A binder that settles on exposed β-strands must replace the water around backbone groups and charged side chains while finding enough nonpolar surface to rest on. This site on D-aminoacyl-tRNA deacylase from Stutzerimonas stutzeri, made mostly of strands with adjoining loop and helix residues, posed that problem to a 126-residue nanobody.

Target sequence: MKGLIQRVRHARVEVAGEIVGAIDQGLLVLVGVEREDDQARADKLLHKLLNYRVFGDEQGKMNRSLKDIGGGLLLVSQFTLAADTRSGLRPSFSSAAPPAHGEALYDYLLARARDQHPEVACGRFGAEMQVHLVNDGPVTFLLES

Starting nanobody: AVQLQASGGGFVQPGGSLRLSCAASGFTFSYRNMGWFRQAPGKEREFVSAISASGGSTYYADSVKGRFTISRDNSKNTVYLQMNSLRAEDTATYYCARITQFPESYKIKEEYVGVWGQGTQVTVSS

Predicted structure:
């Protein structure tokens, strides 16, 4: 399971002109669910999302996690993140989960995140979304499970 | 620092009216959905009303529908709750809330609140 994380000053998701989820300082995560993904891989990704050290300490070093700063976690489904882009000028989606499997694992990830973290927001699975963010840094990582 | 300062509570007789205000600071108010919750003594905190960031959509608990009106002024970073036809059962501490998630079901739960105000007391008694 892939999570493209961006450290943000703030982020929000619009659907049809309405804000459905918003955070201030924290992580925006684009979640790509792969065909072979399961709940164990979702749990491993979530552990990384909450604990990966990308926030500055008192000396400006990236020694703090999302949990340490009490930041917001904004989870947005992004099936195109599972694409194979290594060949040609067209993406291959053979590694992407079918929509029903992708939604089930995204919903699982979201439920588990809400159990473990106080500030969790999400987009709307399968909808056209406008994602607004200010990347703080910038700081961007592709996390994999 | 994020602050939500609720005011306008007080004592009122049944059938009376009050207007609550919540002044927000420390974030971009126009990006955030806002709401009101209340807690009566010995009860769990319950949803009262919510308003979208734009002010275009409003939601109400069944118990207050038709009596309460939520509004906002993004130029003043303030959300309001106009409470009319007040009843004894409306007696509670009223909390302003910054909402992190608007669910499709429109059932706004405490888990969808990221920041709480201090609250203001409303007492409805003859």
């Amino acid at each position: 399971m892939k999570g493209l994380i961006q450290r943000v000053r703030h982020a929000r998701v619009e659907v049809a002109g309405e804000i459905v989820g918003a955070i201030d300082q924290g992580l925006l995560v684009l979640v790509g669910v792969e065909r072979e993904d399961d709940q164990a891989r979702a749990d491993k990704l979530l552990h990384k999302l909450l604990n990966y050290r990308v926030f500055g300490d008192e000396q400006g070093k990236m020694n703090r996690s999302l949990k340490d700063i009490g930041g917001g976690l904004l989870l947005v489904s992004q099936f195109t993140l599972a694409a194979d882009t290594r060949s040609g000028l067209r993406p291959s989606f053979s590694s992407a989960a079918p929509p029903a499997h992708g939604e089930a694992l995204y919903d699982y990830l979201l439920a588990r995140a809400r159990d473990q973290h106080p500030e969790v927001a999400c987009g709307r699975f399968g909808a056209e979304m406008q994602v607004h963010l200010v990347n703080d840094g910038p700081v961007t990582f592709l996390l994999e499970s | 620092a994020v602050q939500l300062q609720a005011s306008g509570g007080g004592f009122v007789q049944p059938g009376g009216s009050l207007r609550l205000s919540c002044a927000a600071s420390g974030f971009t108010f126009s990006y955030r959905n806002m709401g009101w919750f209340r807690q009566a003594p010995g009860k769990e905190r319950e949803f009262v009303s919510a308003i979208s960031a734009s002010g275009g959509s409003t939601y109400y608990a069944d118990s207050v529908k038709g009596r309460f009106t939520i509004s906002r002024d993004n130029s003043k970073n303030t959300v309001y709750l106009q409470m009319n036809s007040l009843r004894a059962e409306d007696t509670a501490t009223y909390y302003c809330a910054r909402i992190t998630q608007f669910p499709e079901s429109y059932k706004i739960k405490e888990e969808y609140v990221g920041v709480w105000g201090q609250g203001t007391q409303v007492t409805v008694s003859s």

All structures and effects on binding described here were computed, and none was measured in a laboratory. Numbering runs sequentially along each chain, without an antibody scheme, and residues are the binder's unless assigned to the target. Each mutant was made from, and compared with, the best design so far, called the parent.

Probably, R32Y+E111Y+Y112D left the binder holding the target slightly more tightly, according to the prediction. In CDR1, Arg32 had formed a salt bridge with target Asp24 and contacted target Ala22. Tyr32 lay across target His10, Ala22, Ile23 and Asp24, hydrogen bonding to the backbone of the latter pair and to the aspartate side chain. In CDR3, Tyr111 rested on target Arg114, which Glu111 had only grazed, while Asp112 replaced tyrosine packing on that arginine with a salt bridge. The credit could not be divided among the substitutions, and all three passed into the new parent.

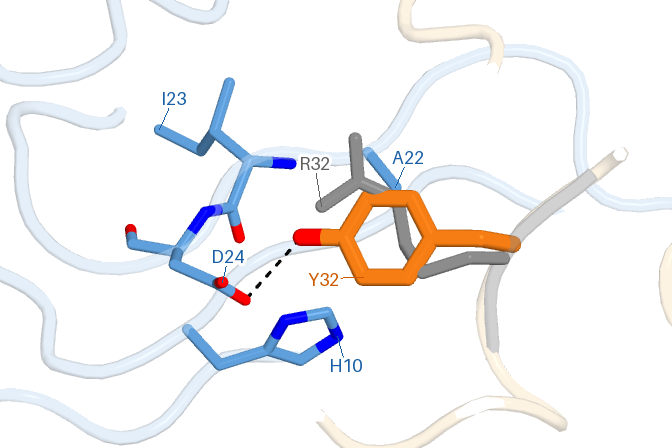
R32Y beside target His10, Ala22, Ile23 and Asp24, with the old side chain gray, the new one orange and target residues blue. The close-ups each come from a single predicted structure, whose polar contacts are dashed; the discussion ignores those that don't recur across predictions.

As for F27H+Y31T+Y32F, the binder ended up with worse predicted binding, and the parent stayed. Phe32 still lay against target Ala22, Ile23 and Asp24 but lacked the tyrosine's hydrogen bonds. Neither it nor Thr31 reached target His10, and position 27 remained peripheral. The missing hydroxyl was a plausible cause, though not an isolated one, and new hydrogen bonds from Thr28 to target Asp24 evidently did not compensate.

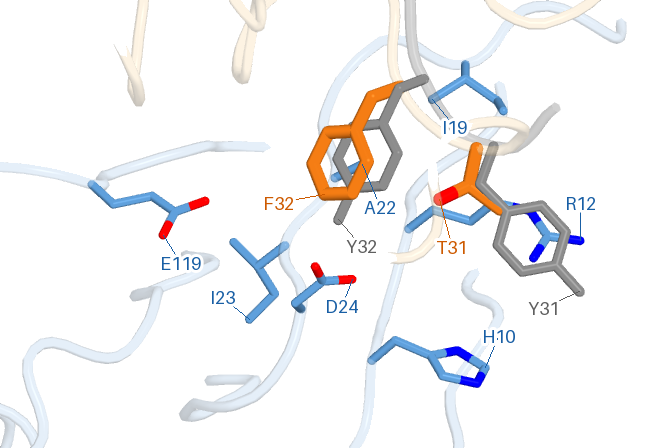
Y32F and Y31T, with target residues including His10, Arg12, Ala22 and Asp24.

I99L was roughly binding-neutral in the model and was not kept. Neither isomer made steady contact with the target from this CDR3 position. Elsewhere, Ala53 gained packing on target Ile19 and Phe102 lost it on target Val20, among other shifts that apparently balanced out.

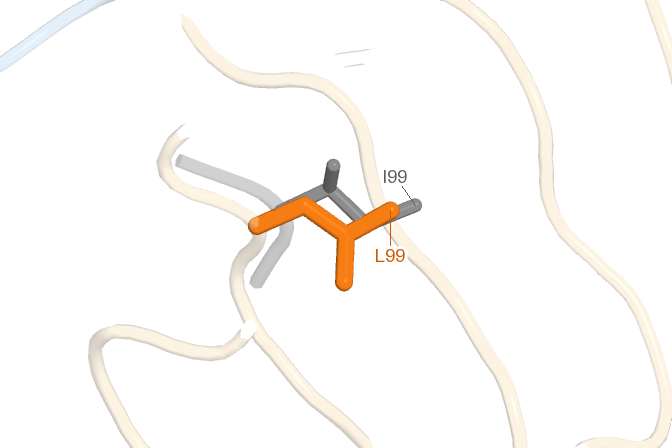
I99L, with no target residue near enough to draw.

Predicted affinity after Y111P stood below that of the parent, which was retained. Proline gave up the tyrosine's contact with target Arg114, and distant Tyr31 and Tyr32 came away from target His10. An aromatic ring offers arginine a broad face, whereas proline is compact and restricts the backbone, so lost packing and an altered loop may both have contributed.

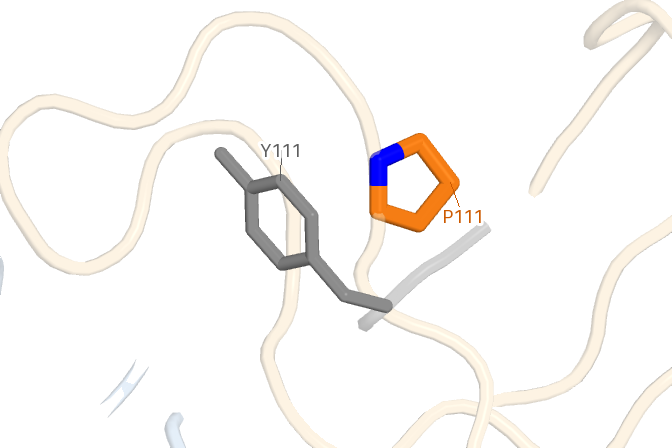
Y111P, with the old binder laid onto the new pose and no target residue near enough to draw.

Q101V probably left the modelled binder holding on about as tightly, and it was not adopted. Gln101 in CDR3 had hydrogen bonded to the backbone of target Val20 and Cys122, whereas valine, with no polar side-chain atoms, merely brushed target Val20 and Arg114. New packing by Tyr31 and Ala53 against target Ile19 may have offset the loss.

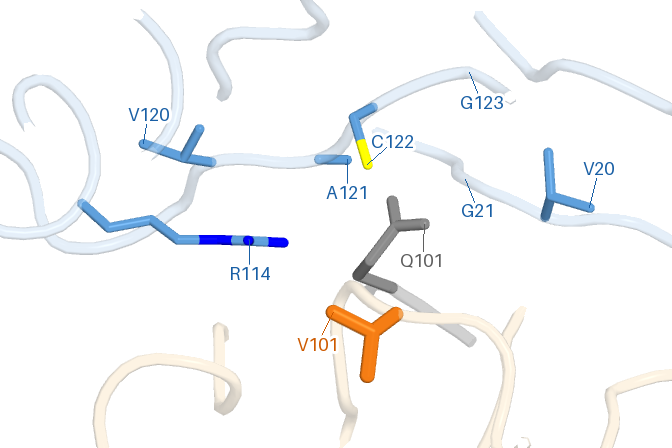
Q101V among target residues including Val20, Arg114, Ala121 and Cys122.

As for I108V, the binder ended up binding slightly better in the prediction. Neither side chain at this CDR3 position touched the target steadily, so the contacts did not explain the gain. Val108 was carried forward in the new parent.

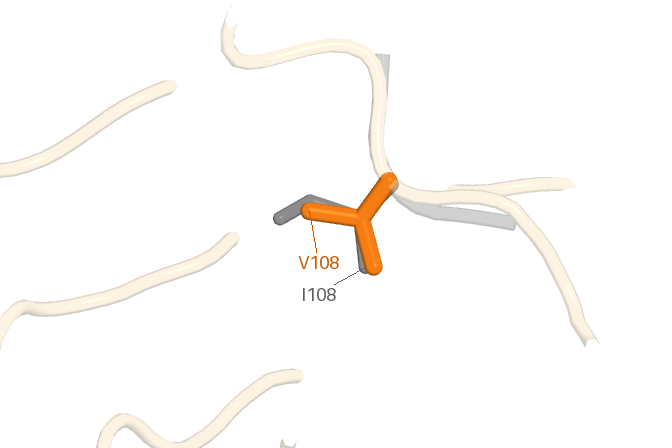
I108V, with no target residue within drawing distance.

F102W was predicted to be about neutral for binding, so Phe102 stayed. Tryptophan preserved the backbone-to-backbone hydrogen bond and packing with target Val20, and its backbone added a hydrogen bond to target Arg124. Main-chain pairing needs no particular ring, which may explain why a larger one brought no clear benefit.

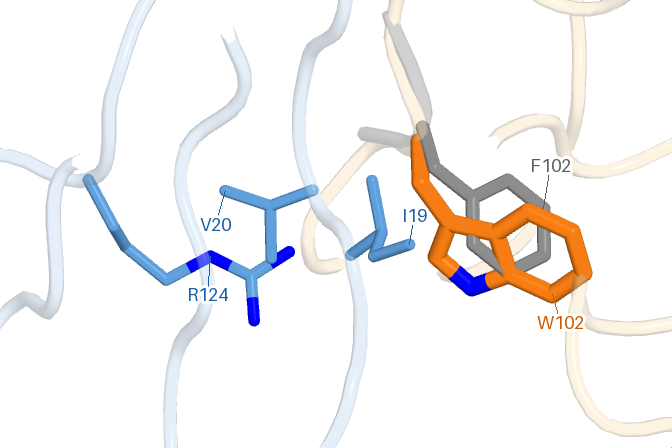
F102W next to target Ile19, Val20 and Arg124.

Computed affinity after I99L, now tried alongside Val108, stood about level with that of the parent. Position 99 again had no lasting target contact, and the surrounding shifts resembled those seen earlier. Isoleucine remained.

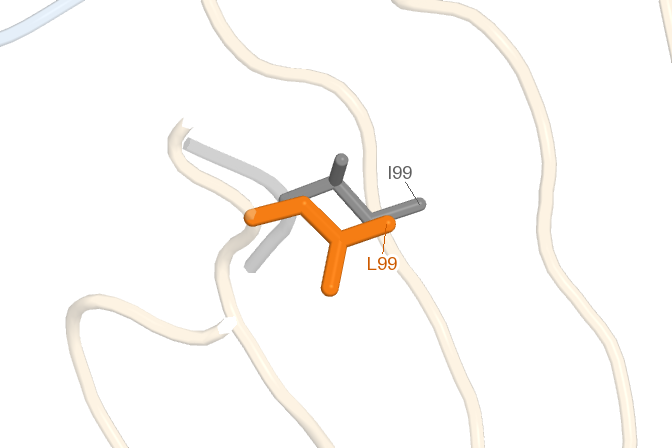
I99L in the Val108 background, with no target residue close enough to show.

Probably, Q101S+E110I+Y111E left the binder attached less tightly in the model, and the parent was unchanged. Ser101 kept the hydrogen bond to the backbone of target Cys122 and gained one to target Arg114, but lost glutamine's other contacts. Glu111 still touched target Arg114, position 110 stayed out of contact, and Tyr32 slipped off target His10. These mixed changes did not single out a cause.

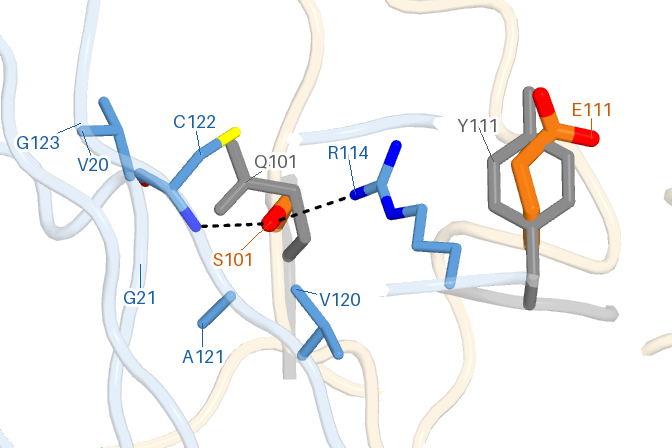
Q101S and Y111E, with target residues including Val20, Arg114 and Cys122.

As for S57T, the binder was expected to bind about as well as before, and the substitution was dropped. Ser57 in CDR2 had only skimmed target Glu18, and threonine made no stable contact, as might suit a position on the rim. The salt bridge from Arg98 to target Glu119 disappeared, while Tyr32 gained a hydrogen bond to target His10.

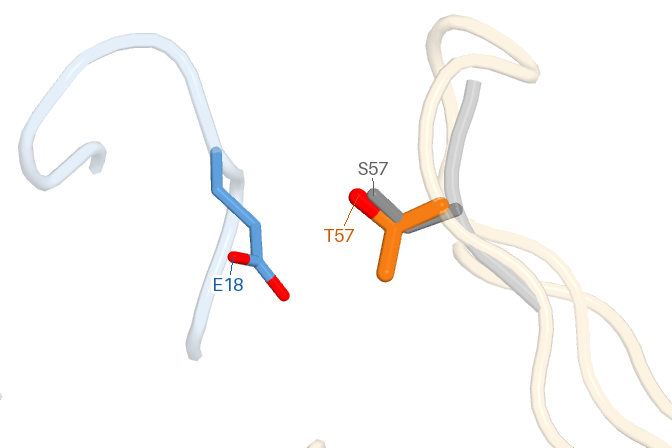
S57T near target Glu18.

T100A+P103Y+Y111E was a predicted loss for binding and was set aside. Ala100 preserved the backbone pairing with target Ala22 but lacked threonine's packing against target Glu119 and Ala121. Tyr103 made only glancing contacts where proline had made no steady ones. Glu111 formed a salt bridge with target Arg114, showing that a new charge pair need not improve a mutant as a whole.

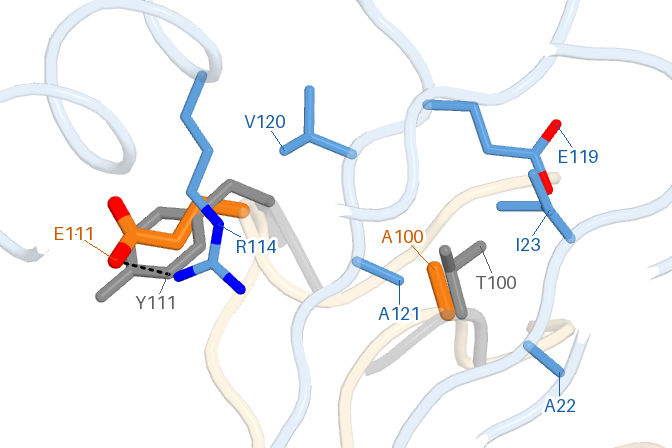
T100A and Y111E, with target residues including Ala22, Arg114, Glu119 and Ala121.

Predicted affinity after Q101S stood above that of the parent, and this mutant took its place. Serine retained the hydrogen bond to the backbone of target Cys122 while shedding glutamine's packing and its bond to target Val20. The backbone of neighbouring Phe102 gained a hydrogen bond to target Arg124. A short polar side chain may have let the loop settle while keeping a bond that valine could not make. The result also implicated E110I, Y111E or both in the earlier loss with Q101S+E110I+Y111E.

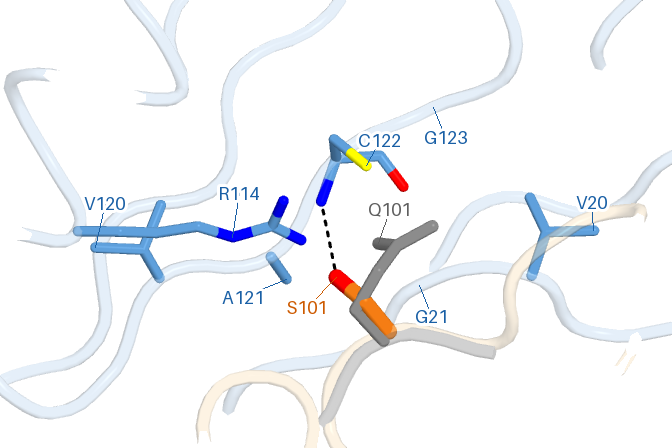
Q101S among target residues including Val20, Ala121 and Cys122.

R98H probably left the binder holding the target far less tightly, by the model's estimate, and was rejected. Arg98 in CDR3 had formed salt bridges with target Asp24 and Glu119, whereas histidine scarcely reached the glutamate. Being shorter and mostly uncharged at neutral pH, histidine presumably could not satisfy this acidic patch.

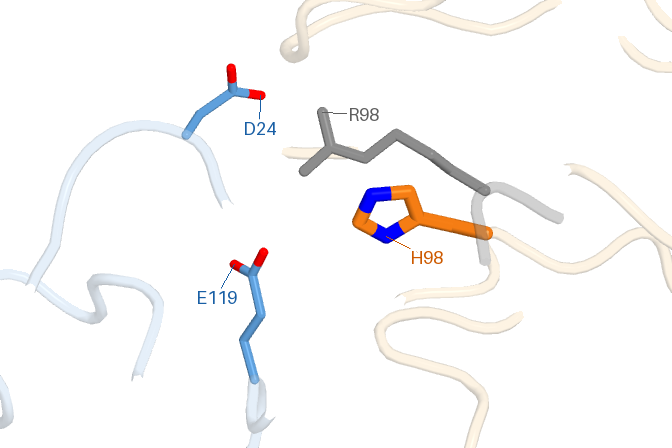
R98H with target Asp24 and Glu119.

As for S101Q+F102Y+Y111E, the binder ended up with far worse computed binding, so the parent stood. Gln101 recovered most of its former contacts, and Tyr102 held target Val20 but lacked the backbone bond to target Arg124. Glu111 lost touch with target Arg114, as did the salt bridge from Asp112. Undoing the serine and releasing that arginine could both have mattered, while the part played by F102Y remained unknown.

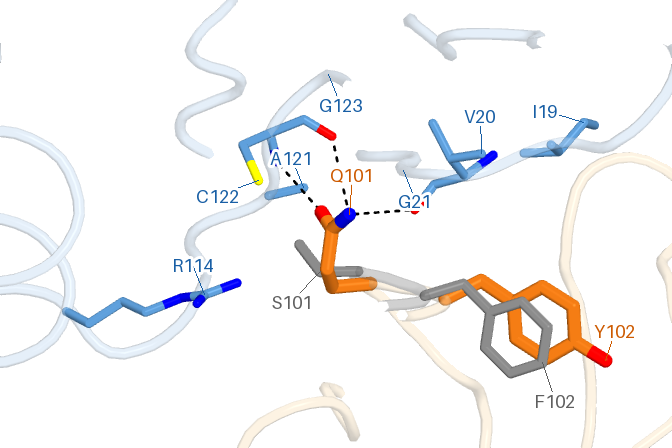
S101Q and F102Y, with target residues including Val20, Arg114 and Cys122.

Y32R was a loss for modelled binding, and Tyr32 was kept. The restored arginine formed salt bridges with target Asp24 and Glu119 and still lay against target Ala22 and Ile23. However, the tyrosine's hydrogen bonds to the target backbone vanished, along with CDR1 packing on target His10. With Arg98 already serving those acids, a ring bearing a hydroxyl seemed more useful here than another positive charge.

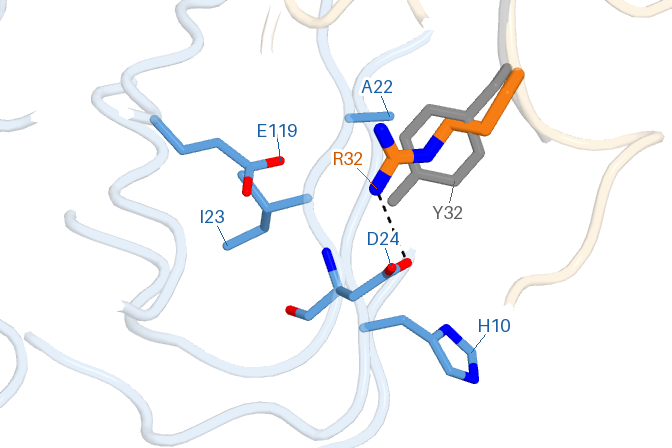
Y32R beside target His10, Ala22, Ile23, Asp24 and Glu119.

Predicted affinity after S30L+Y31Q+N33F stood far below that of the parent, which was retained. Previously, Tyr31 had rested on target His10 and Arg12, Asn33 had hydrogen bonded to the backbone of target Ile19, and Ser30 had grazed that same residue. The mutant could not be placed reliably on the target, so its contacts were unknown, and disruption of this CDR1 surface was only an inference.

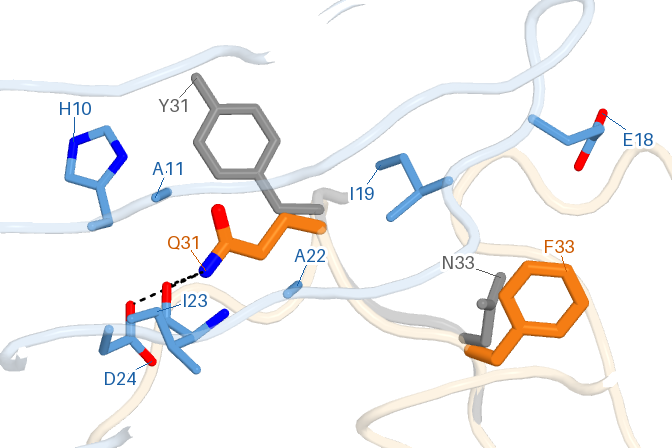
Y31Q and N33F, with target residues including His10, Glu18, Ile19 and Ala22.

The best design overall carried R32Y+Q101S+I108V+E111Y+Y112D. It was predicted to bind far better than the starting nanobody, and its interface was modelled with confidence.

Final sequence: AVQLQASGGGFVQPGGSLRLSCAASGFTFSYYNMGWFRQAPGKEREFVSAISASGGSTYYADSVKGRFTISRDNSKNTVYLQMNSLRAEDTATYYCARITSFPESYKVKEYDVGVWGQGTQVTVSS

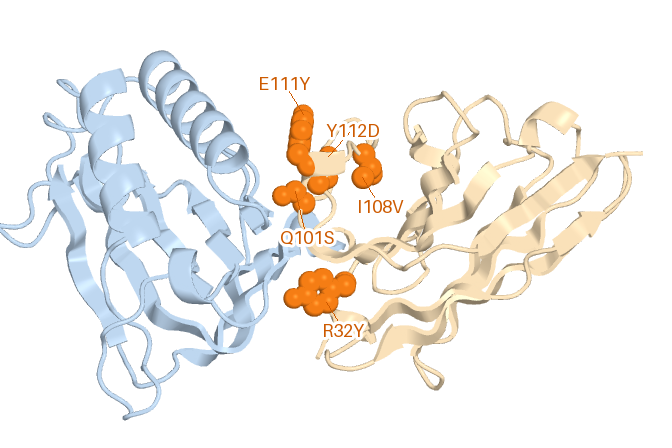
The whole final complex, with the target pale blue, the binder pale orange and side chains that differ from the start as orange spheres.

The predictions favored a binder that used CDR1 and CDR3 to hydrogen bond with the target's backbone and to meet the charges around it. In CDR1, that meant tyrosine at 32, with both ring and hydroxyl, flanked by Tyr31 and Asn33. In CDR3, it meant a long cation at 98 for target Asp24 and Glu119, backbone pairing from Thr100 and an aromatic residue at 102, and a small polar serine between them. Target Arg114 was best served by a ring at 111 beside an acid at 112, although the acid was never tested alone.

The predictions disfavored histidine at 98, arginine at 32 and proline at 111. Every mutant containing Y111E or replacing Tyr31 also fared worse, always in company with other substitutions. Conservative changes at 57 and 99, and a larger ring at 102, offered no clear predicted advantage.